Designing a minibinder against an ascorbate-specific PTS IIA component

The target is the ascorbate-specific IIA component of a phosphotransferase system (PTS) from Verrucomicrobiota, or possibly one domain of it.

Target sequence: MNLGELIKPERVSLNVRARTWTDAIREVAELLREAPEIDDFSAFLEEILAAQGGGHHWFESEVGFPHVRSGHVKNLVVAAGRSVEGLVLQEGQPPVKLIFVIGVPKQFHTEYLIAVGALARVVHEAPSRARLLRVKQPEEFVSLIAAEEQKV

The starting binder, a helical protein of 90 residues: QKKKKEKETKKELFKLMMKVAFAATIPSDPEDREKLFEYMDEQLEKHAKKLGANPNDLKKLYKELKKMFKNGKGKNVFKFVKKFKSKILQ

Predicted complex (target, then binder):
């Protein structure tokens, strides 16, 4: 599974309007409400919000990976959001401008974890993040990630 | 040439190792992390003969990456890998 197959343009929001982390997760996760990969969206949302005490922006980057391993997720599912103004999660830390909501099935699948790792590798690079912050359409967002995945 | 193919194999395995390392920082379940490293072990063994005379750089980096996660220092892994990237990909 490559990143262009994993991240669908209809699951990308280039204008996240939320001003708190919790509201940003809700806003981005909403893109997954009708995802066939999720059998109970309300339960999934509650699980991912409950898991956020430890957020995944540990690399002092502008990216967050709110995620949960859930029995309500049948296949790996990703929604992406961009907040141009950024969201400050912890005082003194850079604001988060790219948000990837990730649902991971309880059944172990190495390929799903490798795909998540591939995404994280791409967006860890500052030039890649800068380009993603400038795209005009969700399709461009996905195409850029897929192209950057091919780079070493 | 043999050296060009060896270099390309090394680049692909380094990229895979980076994916494994990033994946290991996102899921917090120890079983997932262990399975990721088992997968990486298999990939290194499968491609060992294609690495030629210089497989030790990747194996050393990989051993240190596993050690960092075992010691709870996974958040430092990207700084560590950045330090080794040019050496491995030359």
């Amino acid at each position: 599974m490559n990143l262009g197959e994993l991240i669908k343009p209809e699951r990308v929001s280039l204008n996240v309007r939320a001003r708190t982390w919790t509201d940003a997760i809700r806003e981005v996760a909403e893109l997954l409400r009708e995802a066939p990969e999720i059998d109970d969206f309300s339960a999934f949302l509650e699980e991912i919000l409950a898991a956020q005490g430890g957020g995944h922006h540990w690399f002092e980057s502008e990216v967050g990976f709110p995620h949960v391993r859930s029995g309500h997720v049948k296949n790996l599912v990703v929604a992406a959001g961009r907040s141009v103004e950024g969201l400050v999660l912890q005082e003194g830390q850079p604001p988060v401008k790219l948000i990837f909501v990730i649902g991971v099935p309880k059944q172990f699948h190495t390929e799903y974890l490798i795909a998540v790792g591939a995404l994280a590798r791409v967006v860890h690079e500052a030039p890649s993040r800068a380009r993603l912050l400038r795209v005009k359409q969700p399709e461009e967002f996905v195409s850029l990630i897929a192209a950057e995945e091919q780079k070493v | 040439q043999k050296k060009k193919k060896e270099k390309e194999t090394k680049k692909e395995l380094f990229k895979l190792m980076m994916k494994v390392a990033f994946a290991a920082t996102i899921p917090s379940d120890p079983e997932d992390r262990e399975k990721l490293f088992e997968y990486m072990d298999e990939q290194l063994e499968k491609h060992a003969k294609k690495l030629g005379a210089n497989p030790n750089d990747l194996k050393k980096l990989y051993k240190e990456l596993k050690k960092m996660f075992k010691n709870g220092k996974g958040k430092n892994v990207f700084k560590f890998v950045k330090k080794f990237k040019s050496k491995i990909l030359q």

The site centres on a helical stretch of the target running from Thr110 to His124. Around it lie the strand residues His67, Arg69 and Val104, the loop residues Phe65 and Phe108, and the chain's tail, Glu149 to Val152. All structures and changes in binding described here are computed predictions, not experimental observations.

What happens with L89F, in the binder's fourth helix? It ranks about the same as the starting design, which remains the current lead. Leu89 rests against the target's Val152, whereas the bulkier phenylalanine finds no lasting partner. The binder's Ile26 also loses touch with the target's Phe65. These losses seem to cost little.

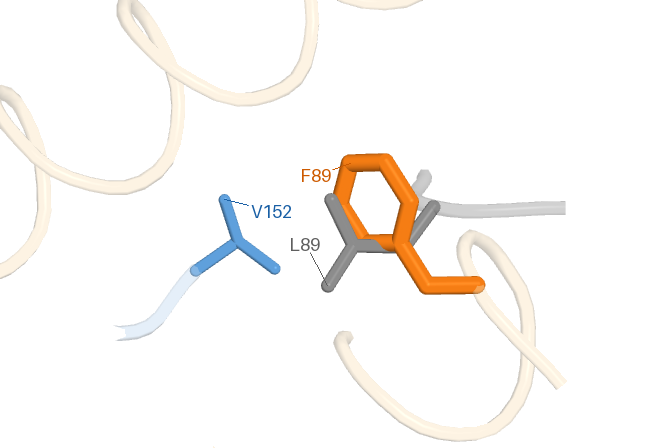
L89F beside the target's Val152, with the old side chain in gray, the new one in orange and target residues in blue. The close-ups each come from a single predicted structure, whose polar contacts are dashed; some don't hold up in repeat predictions, and the text doesn't count them.

How does K15E+D32E fare? It ranks far worse and is dropped. In the first helix, Lys15 lies against the target's Arg121 and hydrogen-bonds to the backbone of Gln150. Glutamate forms a salt bridge with Arg121 but cannot donate that hydrogen bond. In the second helix, Glu32 keeps the salt bridge that Asp32 makes with the target's Arg69 but loses contact with Leu113. The binder's Leu89 also leaves Val152. Either change could be responsible.

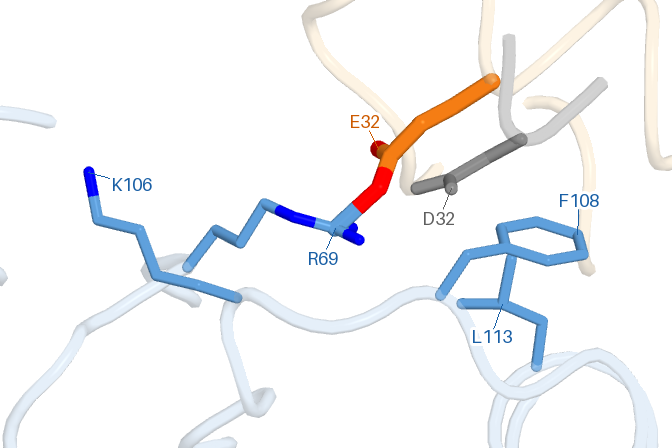
D32E with the target's Arg69, Lys106, Phe108 and Leu113.

What comes of K15R+K19N, both in the first helix? This pair ranks better and becomes the current lead. Arg15 preserves the hydrogen bond to the target's Gln150 backbone and reaches Val152, although it sits near the like charge of Arg121. Lys19 lies across the target's Ile114, Gly117 and Ala118; the shorter Asn19 retains Ala118 and hydrogen-bonds to Arg121. Swapping a positive side chain for a neutral hydrogen-bond acceptor may suit this spot, but the step does not separate the two changes.

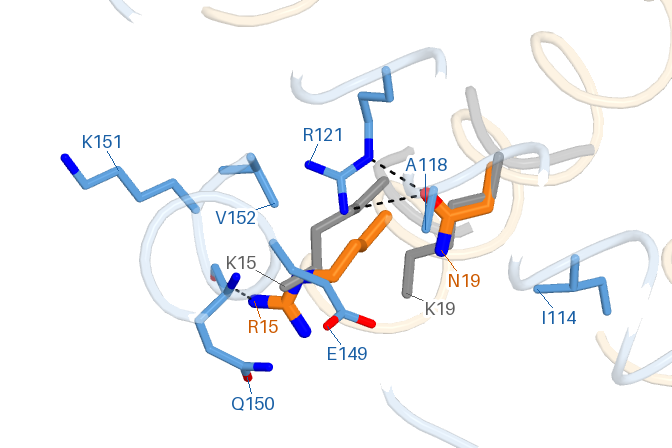
K15R+K19N among the target's Ile114, Ala118, Arg121, Gln150 and Val152.

Where does R15E+K75P land? It ranks far worse than the current lead. Glu15 again pairs with the target's Arg121, giving up arginine's contacts with Gln150 and Val152. The binder's Lys11 and Lys85 lose their hold on Val152 too. Pro75 only grazes the target's Glu60, and it could strain the fourth helix. A new salt bridge evidently does not guarantee a better design.

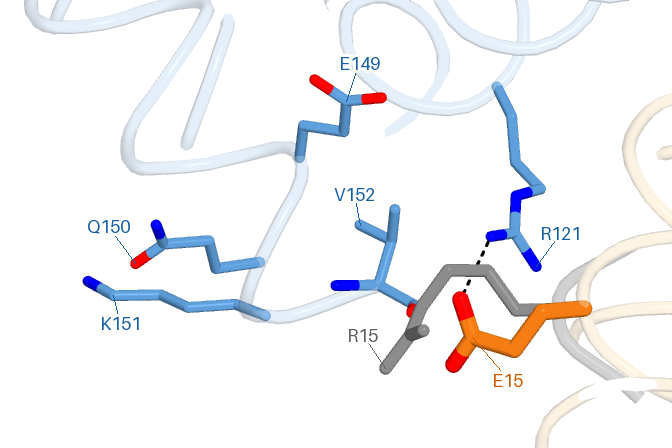
R15E with the target's Arg121 and Glu149 through Val152.

And R15E+A23S+K82S? The design ranks worse. This time Glu15 merely brushes the target's Arg121 and Val152. Ser23, in the first helix, adds a hydrogen bond to the target's Leu113 backbone, while Ser82, in the fourth, loses a faint contact with Glu125. Glutamate at 15 is never tested alone, but each design carrying it loses the Gln150 hydrogen bond and falls back, which suggests that the link matters.

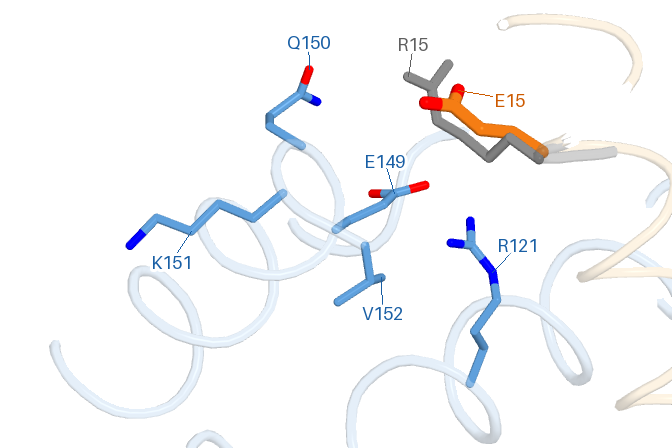
R15E near the target's Arg121, Gln150 and Val152.

What does P27F do in the loop after the first helix? It ranks better and takes over as the current lead. Pro27 contributes a backbone hydrogen bond to the target's His67. Phenylalanine trades this for side-chain packing against His67, Val104, Leu113 and Val116, and the neighbouring Ile26 regains the target's Phe65. Here a lone change earns the credit, probably because the ring fills a largely hydrophobic pocket that proline cannot reach.

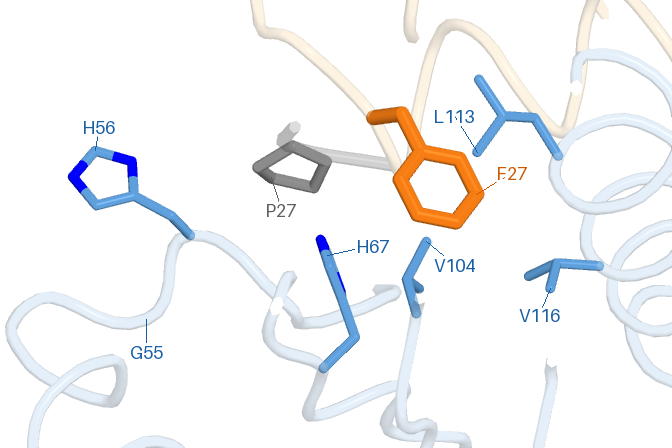
P27F with the target's His67, Val104, Leu113 and Val116.

How does M18Y+F27W+D32M compare? It ranks worse, so Phe27 stays. Tyr18, in the first helix, leans on the target's Arg121 as methionine does. Trp27 keeps phenylalanine's partners, reaches Ile102 and hydrogen-bonds to the Leu113 backbone. Met32 touches the target's Arg69 and Phe108 but gives up the salt bridge and the Leu113 contact, although the binder's Glu31 now pairs with Arg69. Losing Asp32 or crowding the pocket might outweigh the added contacts.

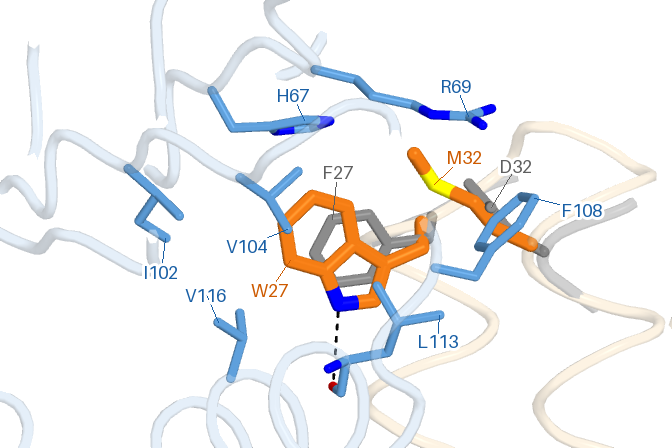
F27W+D32M with the target's His67, Arg69, Ile102, Val104, Phe108, Leu113 and Val116.

What is the effect of T25L+L65A? The ranking hardly moves, and the current lead is kept. Thr25, late in the first helix, rests on the target's Phe59, while leucine only skims Trp58. The binder's Phe22 gains contact with Trp58, perhaps compensating. Position 65, in the binder's third helix, has no consistent target contact with either side chain.

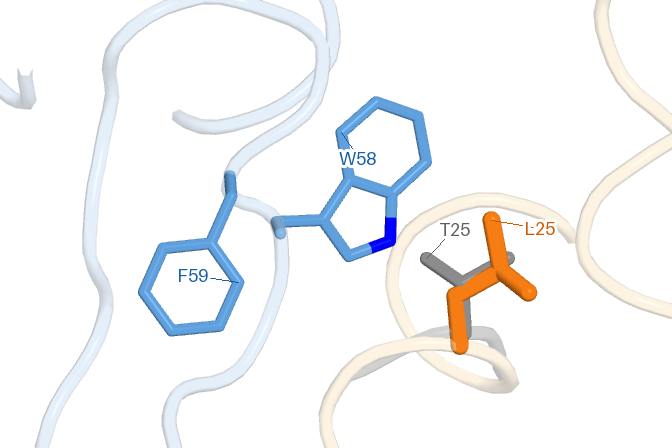
T25L beside the target's Trp58 and Phe59.

What about Q1S+K11E+T25L? It too ranks about the same. The binder's first residue is off the interface. Glu11, in the first helix, keeps only a trace of lysine's contact with the target's Val152, and Leu25 lets go of Phe59. Neither contact appears essential.

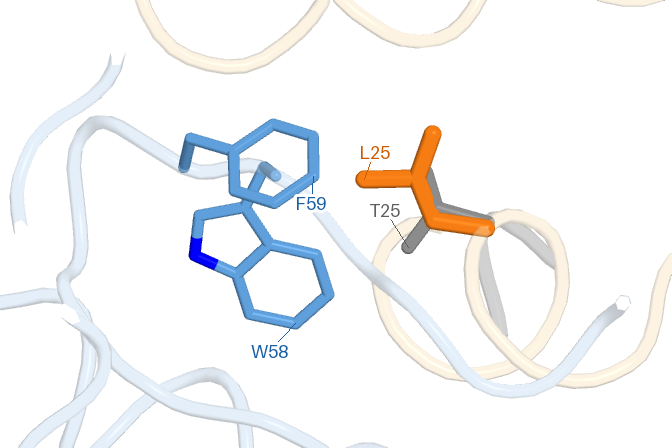
T25L with the target's Trp58 and Phe59.

How does the design respond to E45K+M68L? Its rank is essentially unchanged. These positions, in the second and third helices, make no stable contact with the target before or after. Elsewhere, the binder's Phe22 and Phe78 pick up the target's Trp58, while contacts with Phe59 and a salt bridge from Lys82 to the target's Glu125 disappear. This edge of the site seems able to rearrange cheaply.

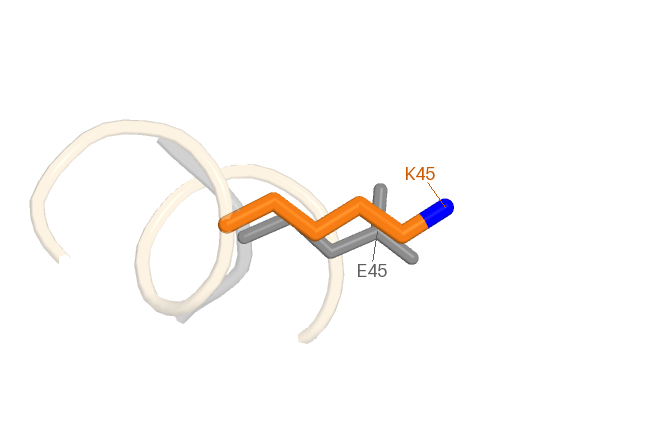
E45K, with no target residue close enough to be drawn.

Where does T9I+N56D leave things? It ranks level with the current lead. Neither position, in the first and third helices, engages the target, so the added hydrophobicity and charge have no evident partner there.

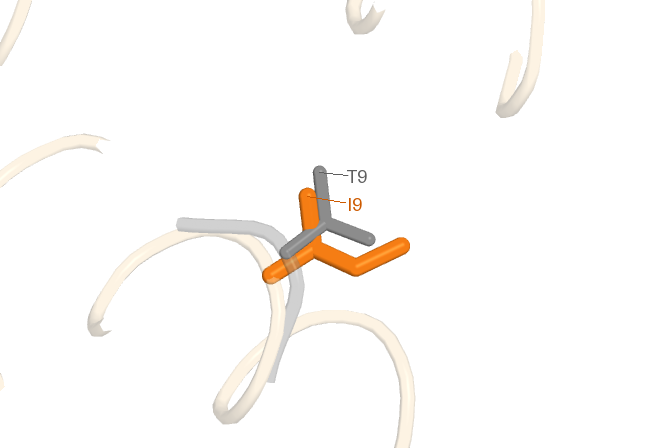
T9I, with no target residue near enough to show.

What follows from K11I+K35Q? Again the rank holds steady. Ile11 makes only glancing contact with the target's Val152. Gln35, in the second helix, lies against the target's Phe108 just as lysine does, suggesting that this contact needs no positive charge. The Phe59 contacts and the Glu125 salt bridge also vanish without apparent cost.

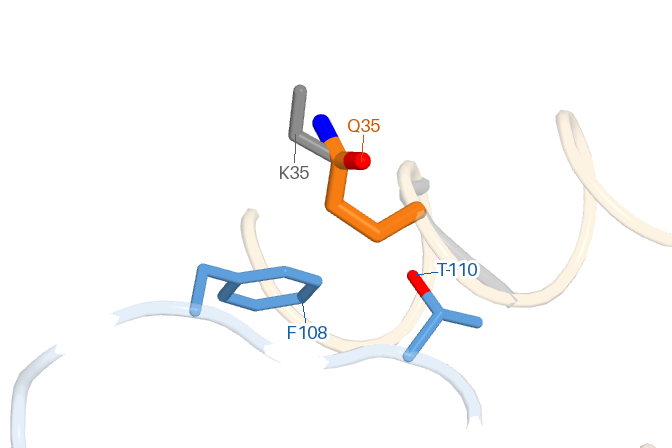
K35Q beside the target's Phe108 and Thr110.

How does N19P+F78A turn out? This design ranks worse. Pro19 still touches the target's Ala118 but loses the hydrogen bond to Arg121, and proline may distort the first helix. Consistent with that, the binder's Arg15 slips off Arg121 and Leu16 off Ile114. In the fourth helix, Ala78 retains little of phenylalanine's packing on the target's His124. Both changes are plausible causes.

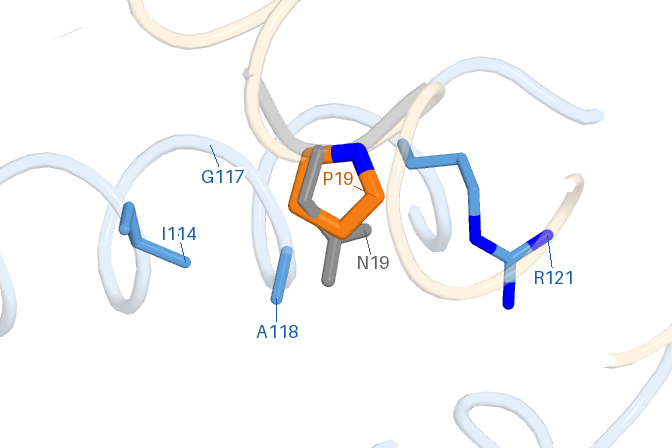
N19P with the target's Ile114, Gly117, Ala118 and Arg121.

What happens with N19D+E31D+K79S? It ranks about the same and is not carried forward. Asp19 turns the hydrogen bond with the target's Arg121 into a salt bridge and touches Gly117 as well as Ala118. Asp31, in the second helix, loses a marginal contact with the target's Phe108, and position 79, in the fourth, stays off the interface. A short acceptor at 19 seems to serve whether charged or neutral.

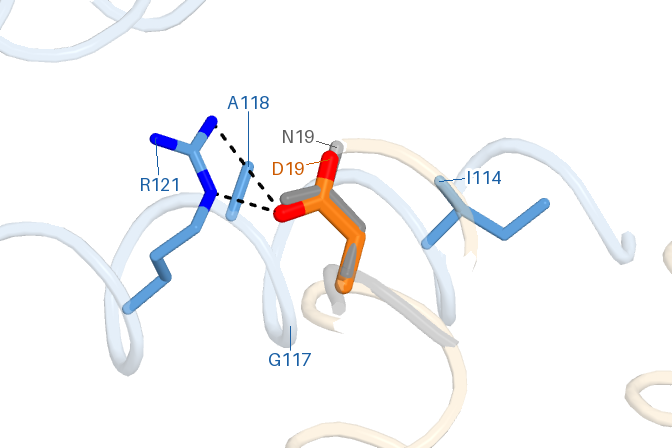
N19D with the target's Ile114, Gly117, Ala118 and Arg121.

How does E6Q+T25L+P55F fare? It ranks better and becomes the current lead. None of the new side chains holds a contact with the target, and the Phe59 contacts and Glu125 salt bridge are lost, so the contacts do not explain the gain. T25L brings no improvement in its other combinations. That hints at Gln6 in the first helix or Phe55 in the third, perhaps acting through the binder's own fold, but neither is isolated.

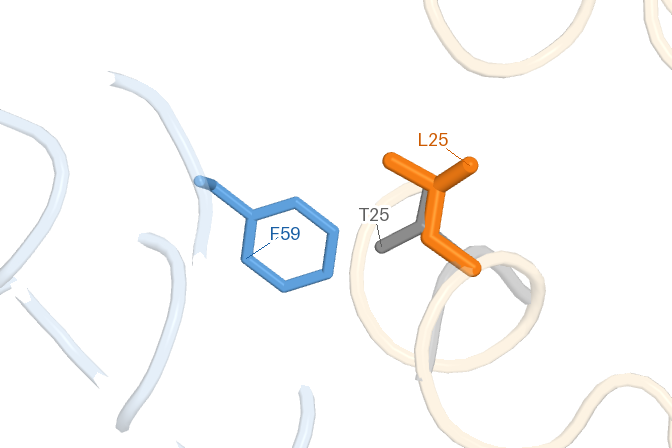
T25L beside the target's Phe59.

The best design overall carries E6Q+K15R+K19N+T25L+P27F+P55F. It ranks far better than the start, and its interface is predicted with confidence.

Its sequence: QKKKKQKETKKELFRLMMNVAFAALIFSDPEDREKLFEYMDEQLEKHAKKLGANFNDLKKLYKELKKMFKNGKGKNVFKFVKKFKSKILQ

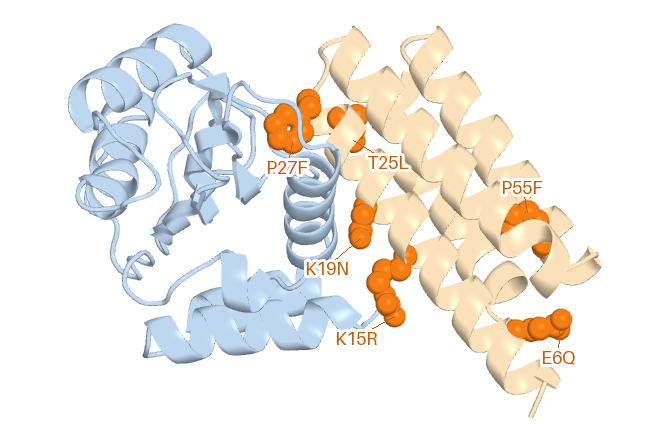
The whole final complex, with the target in pale blue, the binder in pale orange and side chains that differ from the start as orange spheres.

The predictions favor a binder that lays hydrophobic side chains along the target's central helix: Leu16, Val20, Leu36 and Tyr39 against Ile114, Phe22 between Gly117 and His124, and Ile26 on Phe65 and Val116. These persist in the best design without having been varied. The clearest gain is phenylalanine at 27, among the target's His67, Val104, Leu113 and Val116.

Around that core, the predictions favor a long hydrogen-bond donor such as arginine at 15 for the target's Gln150 backbone, asparagine or aspartate at 19 for Arg121, and aspartate at 32 for Arg69. Binder positions 11, 25, 35 and 89 look tolerant. Glutamate at 15 is the main thing to avoid. Proline at 19 or 75, tryptophan at 27, alanine at 78 and replacements for Asp32 also warrant caution, though each is seen only alongside other changes.